# Shaping a nanobody against YgiN

Let's begin with a proline. Its ring sits on a helix of our target, the quinol monooxygenase YgiN from Microbacterium, offering a small nonpolar surface among charged neighbours.

Here is the target: MIRTILTFDVPLDRIDSILDAYEREDILQRSMDEAGGVAADISVATDGSGRVLVTALWPDEAAYQRWVDNPFRAESNGRLGELMNGVVGVGQTFRVMSGAEG

And here is our starting nanobody: QVQLVESGGGLVQAGGSLRLSCAASGFTDGIKVMAWYRQAPGKEREWVAAISRSTGDTRYADSVKGRFTISRDNAKNTVYLQMNSLKPEDTAVYYCNVIVQIRPIYDVEYWGQGTQVTVSA

Folding the sequences together gives this model.
């Protein structure tokens, strides 16, 4: 499995609107359904910094690449794109080697 | 970085046609998805159409399906929107958008300045 991580720092006054855009458009679930992803979540740092973390799990690198190339990404990004204006995200990709469930 | 230059907007009668173009320059090898959005006065920006640079797969908003066609010319790094059977409700500023994957692997969006389309009754 491949884990992708996207982190970005947003002004504190935009965090709620960004989370609302994700929820209103069901972005996480639709992206998983559209591209064959396994799971995704969005989190906010507990330190009040405004850092947001979006993670996703993919069956393999090819599935992630097909998501990267998928035009659905633009369909889901209207209001979110406006809210993210001037925000730069940093993405990383990891190969999952082991895991556990609680 | 990517720079986007839009053209082709204007005034047209209902039922008419326009073709919008958006030429991308700069760091274009990372472009994965190209799209058009529009924003009417007092409304939120809405997605219109998108195309995958590599696969050519397309998607359309329901309000334009069958009337608008998105296409691309990868050699020119240009995306087009052919708009047919235009209606007054298509009146808006149309924005070009690209999604770029940059190393380390992350996505950046770039937007054009917009081009006005006005459809008179």
């Amino acid at each position: 499995m491949i884990r992708t991580i996207l982190t970005f720092d947003v002004p504190l006054d935009r965090i709620d609107s960004i989370l609302d855009a994700y929820e209103r458009e069901d972005i996480l679930q639709r992206s998983m359904d559209e591209a064959g992803g396994v799971a995704a979540d969005i989190s906010v740092a507990t330190d009040g910094s405004g850092r947001v973390l979006v993670t996703a799990l993919w069956p393999d690198e090819a599935a992630y690449q097909r998501w990267v190339d998928n035009p659905f990404r633009a369909e889901s990004n209207g209001r979110l794109g406006e809210l993210m204006n001037g925000v730069v995200g940093v993405g990383q990709t990891f190969r999952v080697m082991s895991g556990a469930e609680g | 970085q990517v720079q986007l230059v839009e053209s082709g907007g204007g005034l047209v009668q209902a039922g008419g046609s326009l073709r919008l173009s958006c030429a991308a320059s700069g760091f274009t090898d990372g472009i994965k998805v190209m799209a058009w959005y529009r924003q009417a006065p007092g409304k939120e920006r809405e997605w219109v159409a998108a195309i995958s640079r590599s696969t050519g797969d397309t998607r359309y908003a329901d309000s334009v399906k069958g009337r608008f066609t998105i296409s691309r010319d990868n050699a020119k790094n240009t995306v087009y929107l052919q708009m047919n059977s235009l209606k007054p409700e298509d009146t808006a500023v149309y924005y070009c958008n690209v999604i770029v994957q940059i190393r380390p692997i992350y996505d950046v969006e770039y937007w054009g300045q917009g081009t006005q389309v006005t459809v008179s009754a």

Every structure and effect we discuss comes from computation, with no experiment behind it. Numbering runs sequentially along each chain, without an antibody scheme.

That proline is the target's Pro71. The binder's CDR1 and CDR2 gather around it, while CDR3 reaches the target's Arg73 and a strand running from Gly89 to Gln92. Mutations are always in the binder, and we compare each mutant with the parent, our best design so far.

## Ala50→Ser, Asp57→Asn, Ile99→Leu

Once we make Ala50→Ser, Asp57→Asn and Ile99→Leu, we expect binding to decrease. In the parent, both CDR2 residues rest against target Pro71, and CDR3's Ile99 against target Arg73. The mutant cannot be placed reliably, so its contacts offer no explanation.

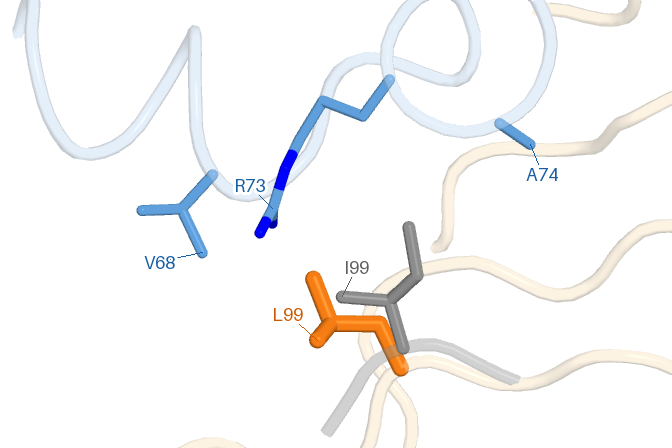
Ile99→Leu on the parent's pose near Val68, Arg73 and Ala74, with the old side chain gray, the new orange and target residues blue. These views use one predicted model apiece and draw its polar contacts as dashes; some don't hold up in repeat predictions, and the text doesn't count them.

## Ile105→Gly, Tyr106→Ser, Asp107→Ala

What Ile105→Gly, Tyr106→Ser and Asp107→Ala produce is much weaker predicted binding. This CDR3 stretch originally meets the target through a backbone hydrogen bond to Gly91, packing against Val90 and a salt bridge to Arg73. No dependable pose emerges; perhaps too much is stripped away at once.

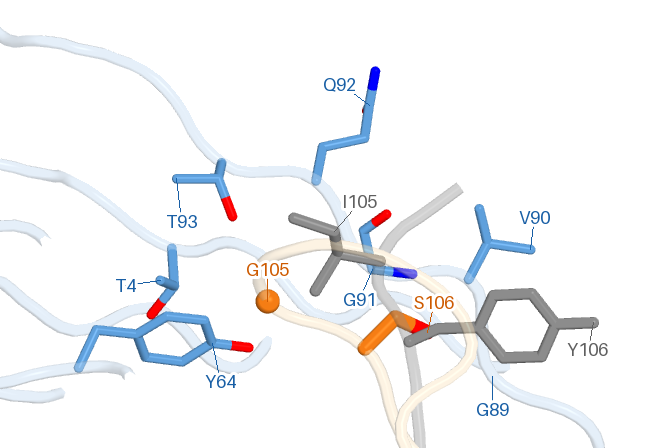
Ile105→Gly and Tyr106→Ser on the parent's pose, beside target Gly89, Val90 and Gly91.

## Ala50→Ile, Ile105→Leu, Tyr106→Leu

With Ala50→Ile, Ile105→Leu and Tyr106→Leu, the binder is expected to bind far less tightly. Isoleucine might crowd target Pro71, and the leucines reshape the loop facing target Val90 and Gly91, but the pose is too uncertain to tell.

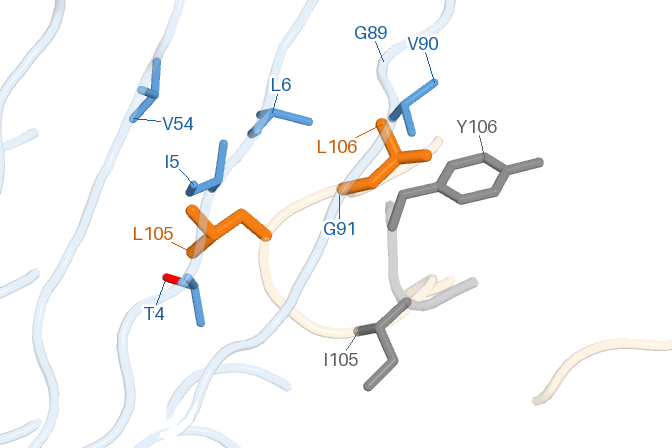
Ile105→Leu and Tyr106→Leu on the parent's pose, near target Leu6, Val90 and Gly91.

## Ala50→His, Ile51→Val, Asp107→Tyr

Next come Ala50→His, Ile51→Val and Asp107→Tyr: a large predicted regression. Ile51 only brushes target Pro71, so the likelier suspects are histidine's bulk beside that proline and a neutral ring replacing target Arg73's acidic partner. The docking remains unresolved.

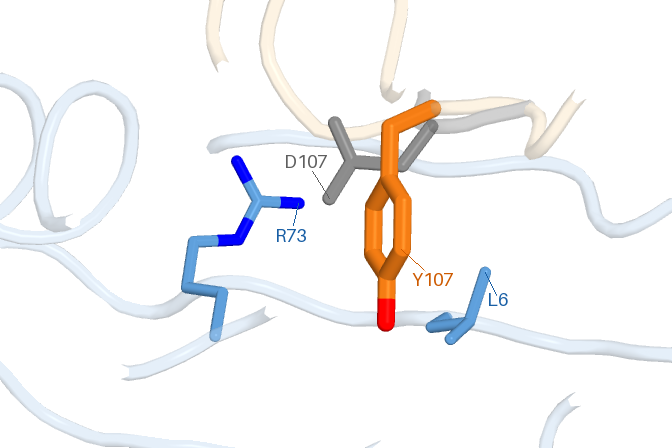
Asp107→Tyr on the parent's pose, with target Leu6 and Arg73.

## Val33→Ile, Asp107→Thr

In the Val33→Ile, Asp107→Thr mutant, the modelled bond with the target is stronger. CDR1's valine rests against target Pro71; isoleucine, one carbon larger, also reaches Asp69, Asn70 and Arg73, apparently filling spare room. Threonine gives up the salt bridge, but its backbone pairs with target Gly89. Either could help, and both enter the new parent.

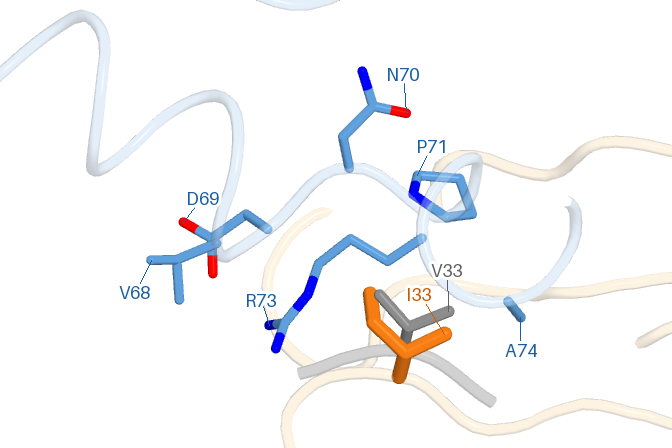
Val33→Ile beside target Asp69, Asn70, Pro71 and Arg73.

## Ile33→Val, Tyr106→Asp

With Ile33→Val and Tyr106→Asp in place, expected binding falls. Valine retreats to target Pro71 alone, while position 106 only skims the target's strands before and after. Lost CDR1 packing is a plausible cause, though the added charge may also matter.

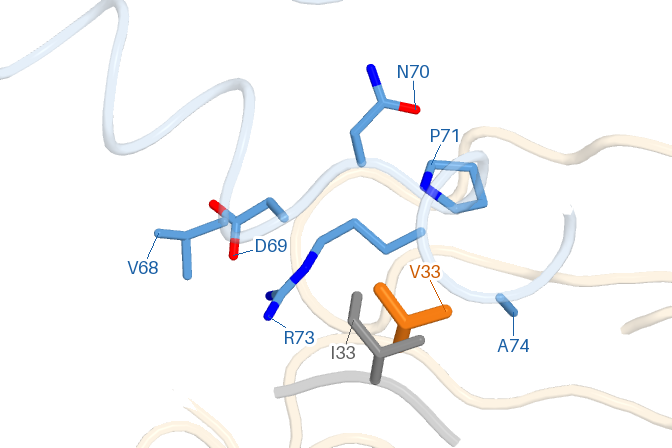
Ile33→Val against target Asp69, Asn70, Pro71 and Arg73.

## Lys32→Tyr, Ile33→Met, Ile99→Ser

Lys32→Tyr, Ile33→Met and Ile99→Ser produce far weaker predicted binding, with no trustworthy pose. The original residues cover the target's helical face from Val68 to Arg73. A ring, a flexible chain and a small hydroxyl group may together fit it poorly.

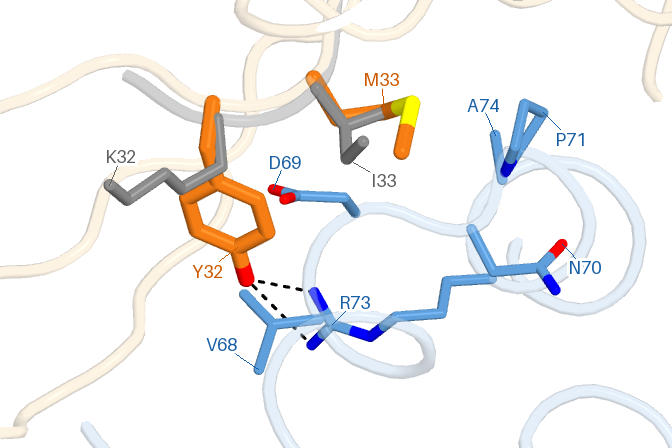
Ile33→Met and Lys32→Tyr near target Val68, Pro71 and Arg73.

## Ala50→Ile, Ser54→Leu, Ile105→Val

With Ala50→Ile, Ser54→Leu and Ile105→Val, we expect the binder to hold much less tightly. Leucine cannot reproduce serine's side-chain hydrogen bond to target Asp69, and bulk returns beside target Pro71; Ile105 by now only grazes the strand. With no settled pose, the blame stays uncertain.

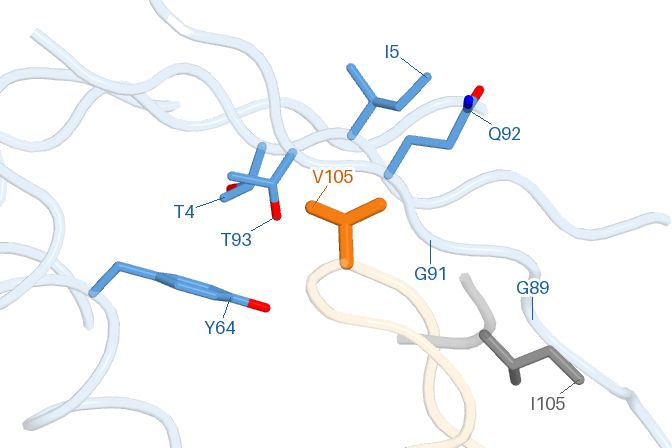
Ile105→Val on the parent's pose, near target Gly89, Gly91 and Gln92.

## Ile33→Thr, Ile99→Thr

For Ile33→Thr and Ile99→Thr, the prediction is a steep step down. Both isoleucines lean on target Arg73. Threonine keeps their branching but is shorter and polar, so I suspect lost nonpolar packing, although the model finds no convincing placement.

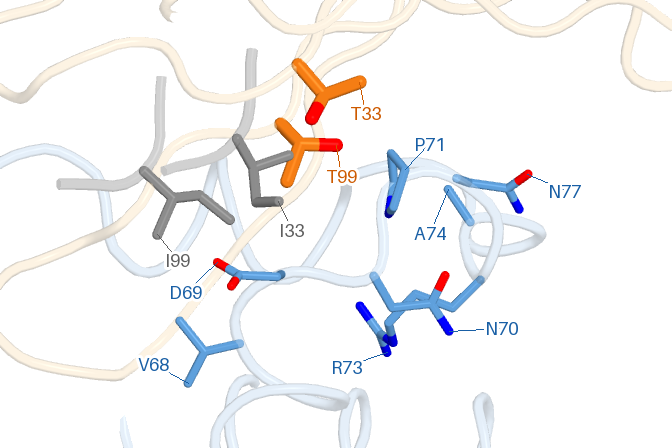
Ile33→Thr and Ile99→Thr around target Pro71, Arg73 and Ala74.

## Ile51→Tyr, Pro104→Leu, Glu109→Thr

In the Ile51→Tyr, Pro104→Leu, Glu109→Thr mutant, the computed bond is weaker. Position 51 stays marginal. Leu104 gains a backbone hydrogen bond with target Gly91, and binder Ser52 now meets target Pro71. But Thr109 trades glutamate's hydrogen bond to target Asn77 for contact with Gly81. These contacts don't clearly explain the decline.

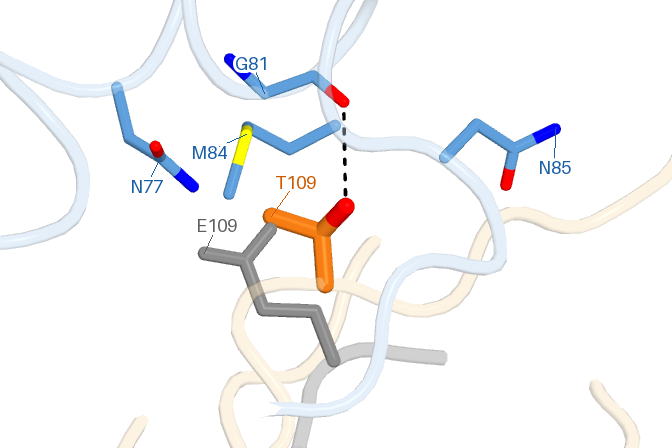
Glu109→Thr near target Asn77 and Gly81.

## Gln101→Glu, Tyr106→Ala

Once Gln101→Glu and Tyr106→Ala are made, predicted binding stays about level. In CDR3, Glu101 remains against target Val68 and exchanges a hydrogen bond to Tyr64 for a salt bridge to Arg73. Alanine skims the strand as tyrosine does, suggesting the ring adds little here. We keep the parent.

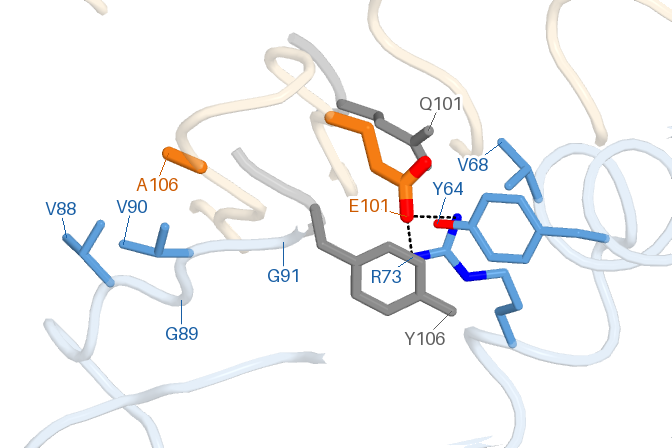
Gln101→Glu and Tyr106→Ala with target Tyr64, Val68, Arg73 and Val90.

## Lys32→Arg, Ser54→Asn, Glu109→Asp

What Lys32→Arg, Ser54→Asn and Glu109→Asp give us is tighter predicted binding. Arginine stays against target Val68 and adds a salt bridge to Asp69. Asparagine keeps the hydrogen bond to that aspartate and nestles against it too. The shorter Asp109 loses target Asn77, while binder Tyr106 settles against target Gly89. Better complementing Asp69 may explain the gain; all three mutations carry forward.

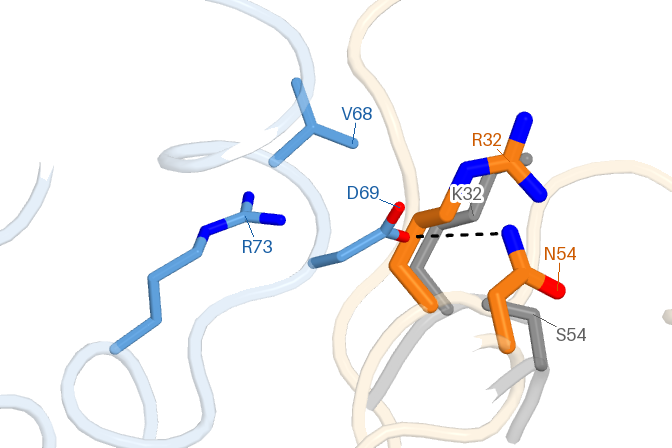
Lys32→Arg and Ser54→Asn near target Val68, Asp69 and Arg73.

## Asn54→Ser, Gln101→Glu, Ile105→Gly

With Asn54→Ser, Gln101→Glu and Ile105→Gly, the binder is expected to bind less tightly. Serine retains the hydrogen bond to target Asp69 without the packing. Glu101 loosens from target Val68, and binder Ile33 from target Arg73. Gly105 gains a backbone bond to target Gly91, seemingly too little compensation.

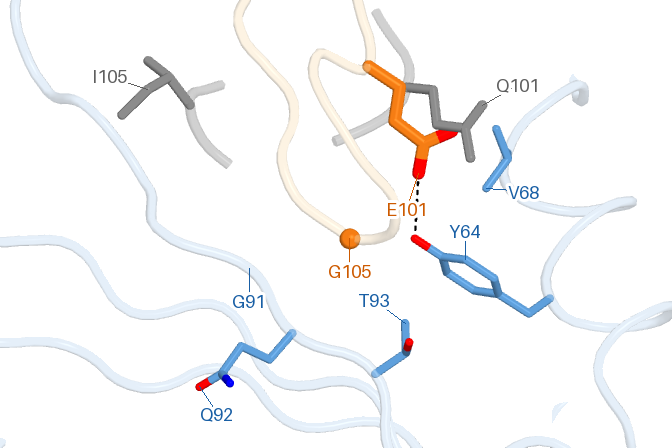
Ile105→Gly and Gln101→Glu near target Tyr64, Val68 and Gly91, with the parent laid onto the new pose.

## Gln101→Glu, Ile105→Gly, Tyr106→Ser

Now Gln101→Glu, Ile105→Gly and Tyr106→Ser: a predicted improvement, and our new parent. Glu101 and Gly105 touch the target only lightly. Where tyrosine engages target Gly89, serine lies against Val90 and hydrogen-bonds to Gly91's backbone. Binder Glu44 also regains its salt bridge to target Arg24.

Smaller residues may let CDR3 settle along the strand. Context matters, though: the same glycine and serine fare badly in the starting design alongside Ala107.

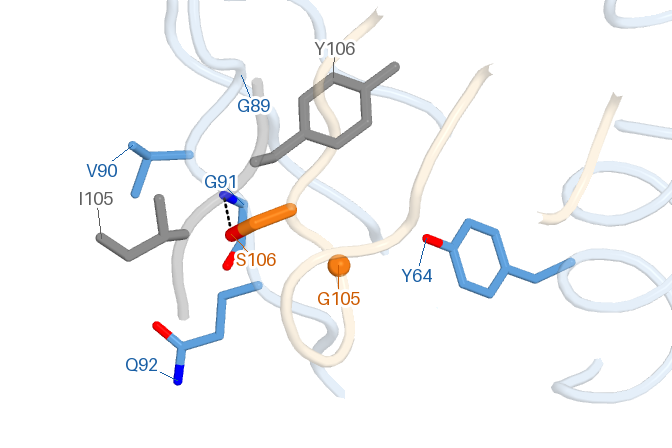
Tyr106→Ser and Ile105→Gly along target Gly89 to Gln92, with the parent laid onto the new pose.

## Arg32→Lys, Arg53→Tyr, Gly56→Asp

In the Arg32→Lys, Arg53→Tyr, Gly56→Asp mutant, the predicted bond is weaker. Lysine still meets target Val68, and neither CDR2 position has a lasting contact before or after. Yet binder Ile33, Asn54 and Ile99 lose packing with target Arg73, Asp69 and Ala74 respectively, suggesting an indirect effect.

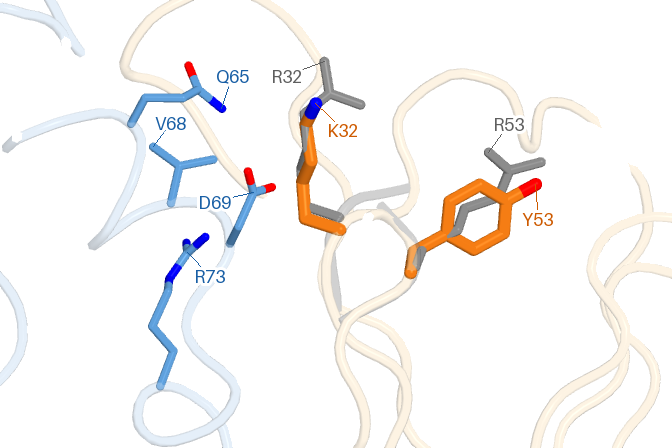
Arg32→Lys and Arg53→Tyr near target Gln65, Val68 and Asp69.

## Asp57→Asn, Arg59→Glu, Thr107→Ser

Once Asp57→Asn, Arg59→Glu and Thr107→Ser are introduced, expected binding drops sharply, and no credible pose remains. CDR2's Arg59 forms salt bridges with target Glu34 and Glu75, so reversing its charge probably brings repulsion. Also at risk are Asp57's contact with target Pro71 and Thr107's with target Leu6, Arg73 and Gly89.

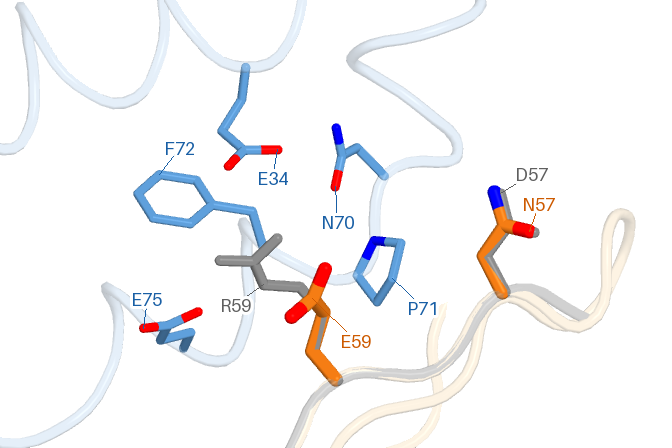
Arg59→Glu and Asp57→Asn on the parent's pose, near target Glu34, Pro71 and Glu75.

## Arg32→Tyr, Ile33→Leu, Ile102→Leu

Arg32→Tyr, Ile33→Leu and Ile102→Leu yield much weaker modelled binding. Tyrosine keeps target Val68, but Leu33 loses Asp69. Binder Asn54 also loses packing there, and binder Ile99 releases target Arg73 and Ala74. CDR3 gains, Leu102 against target Val88 and Ser106 bonding to target Gly89, apparently cannot offset the looser helical contact.

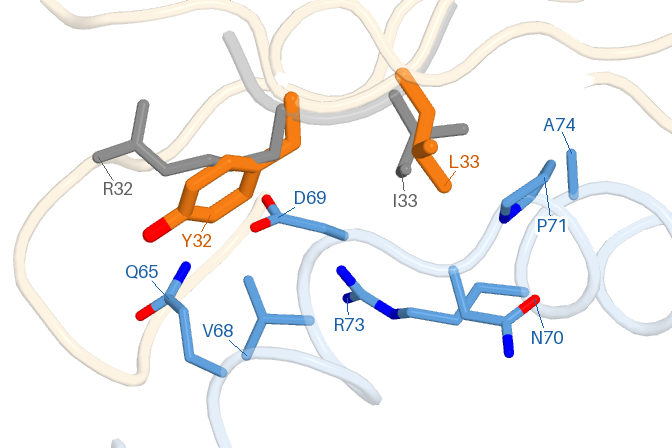
Ile33→Leu and Arg32→Tyr beside target Val68, Asp69, Pro71 and Arg73.

## Arg32→His, Ala50→Ser, Ser52→Thr

With Arg32→His, Ala50→Ser and Ser52→Thr, the binder is expected to bind far less tightly. The parent's residues meet target Val68, Pro71 and the Asp69 backbone respectively. Added polarity beside the proline or branching at 52 could disturb that fit, but the pose is too doubtful to say.

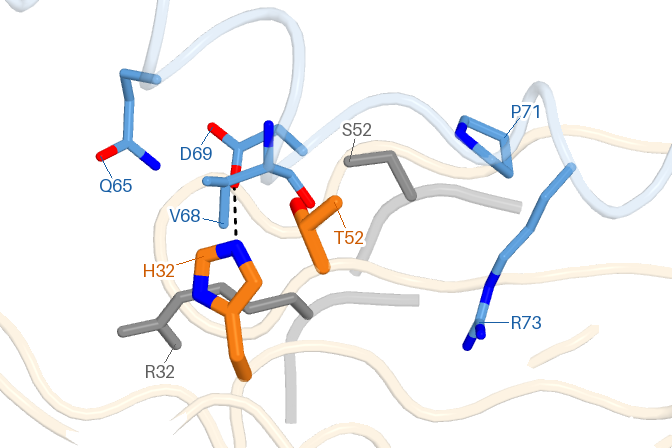
Arg32→His and Ser52→Thr near target Val68, Asp69 and Pro71.

## What this target wants

Our best design carries Lys32→Arg, Val33→Ile, Ser54→Asn, Gln101→Glu, Ile105→Gly, Tyr106→Ser, Asp107→Thr and Glu109→Asp. It is predicted to bind far better than the start, with moderate confidence in its interface.

Here is its sequence: QVQLVESGGGLVQAGGSLRLSCAASGFTDGIRIMAWYRQAPGKEREWVAAISRNTGDTRYADSVKGRFTISRDNAKNTVYLQMNSLKPEDTAVYYCNVIVEIRPGSTVDYWGQGTQVTVSA

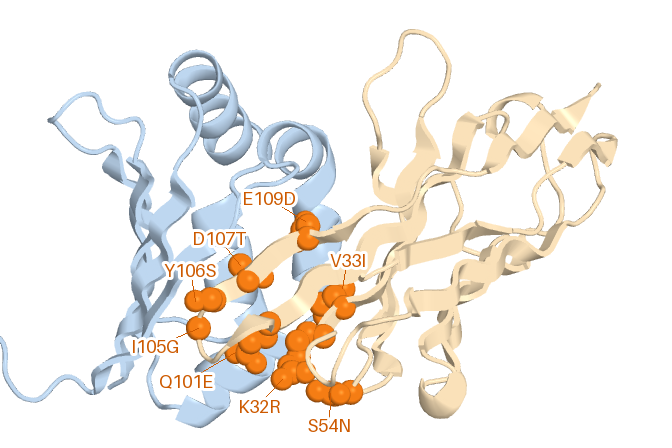
The final complex, with the target pale blue, the binder pale orange and side chains that differ from the start as orange spheres.

Since mutations always come in groups, individual preferences remain inferences. Around the target's Pro71 and Arg73, the predictions favor close nonpolar packing from binder Ile33, Ile99 and a small Ala50. Near target Val68 and Asp69, they favor a long, basic Arg32 and the hydrogen-bond donors Ser52 and Asn54. Binder Arg59 supplies positive charge to target Glu34 and Glu75.

Along the target's strand, the predictions favor small CDR3 residues, Gly105, Ser106 and Thr107, with the latter two hydrogen-bonding to its backbone. Binder Asp109 reaches target Asn77 in this design, and framework Tyr37, Glu44 and Trp47 retain their helical contacts.

The predictions argue against bulk or polarity at binder position 50, replacing the isoleucines at 33 and 99, rings at 32, and an acid at 59.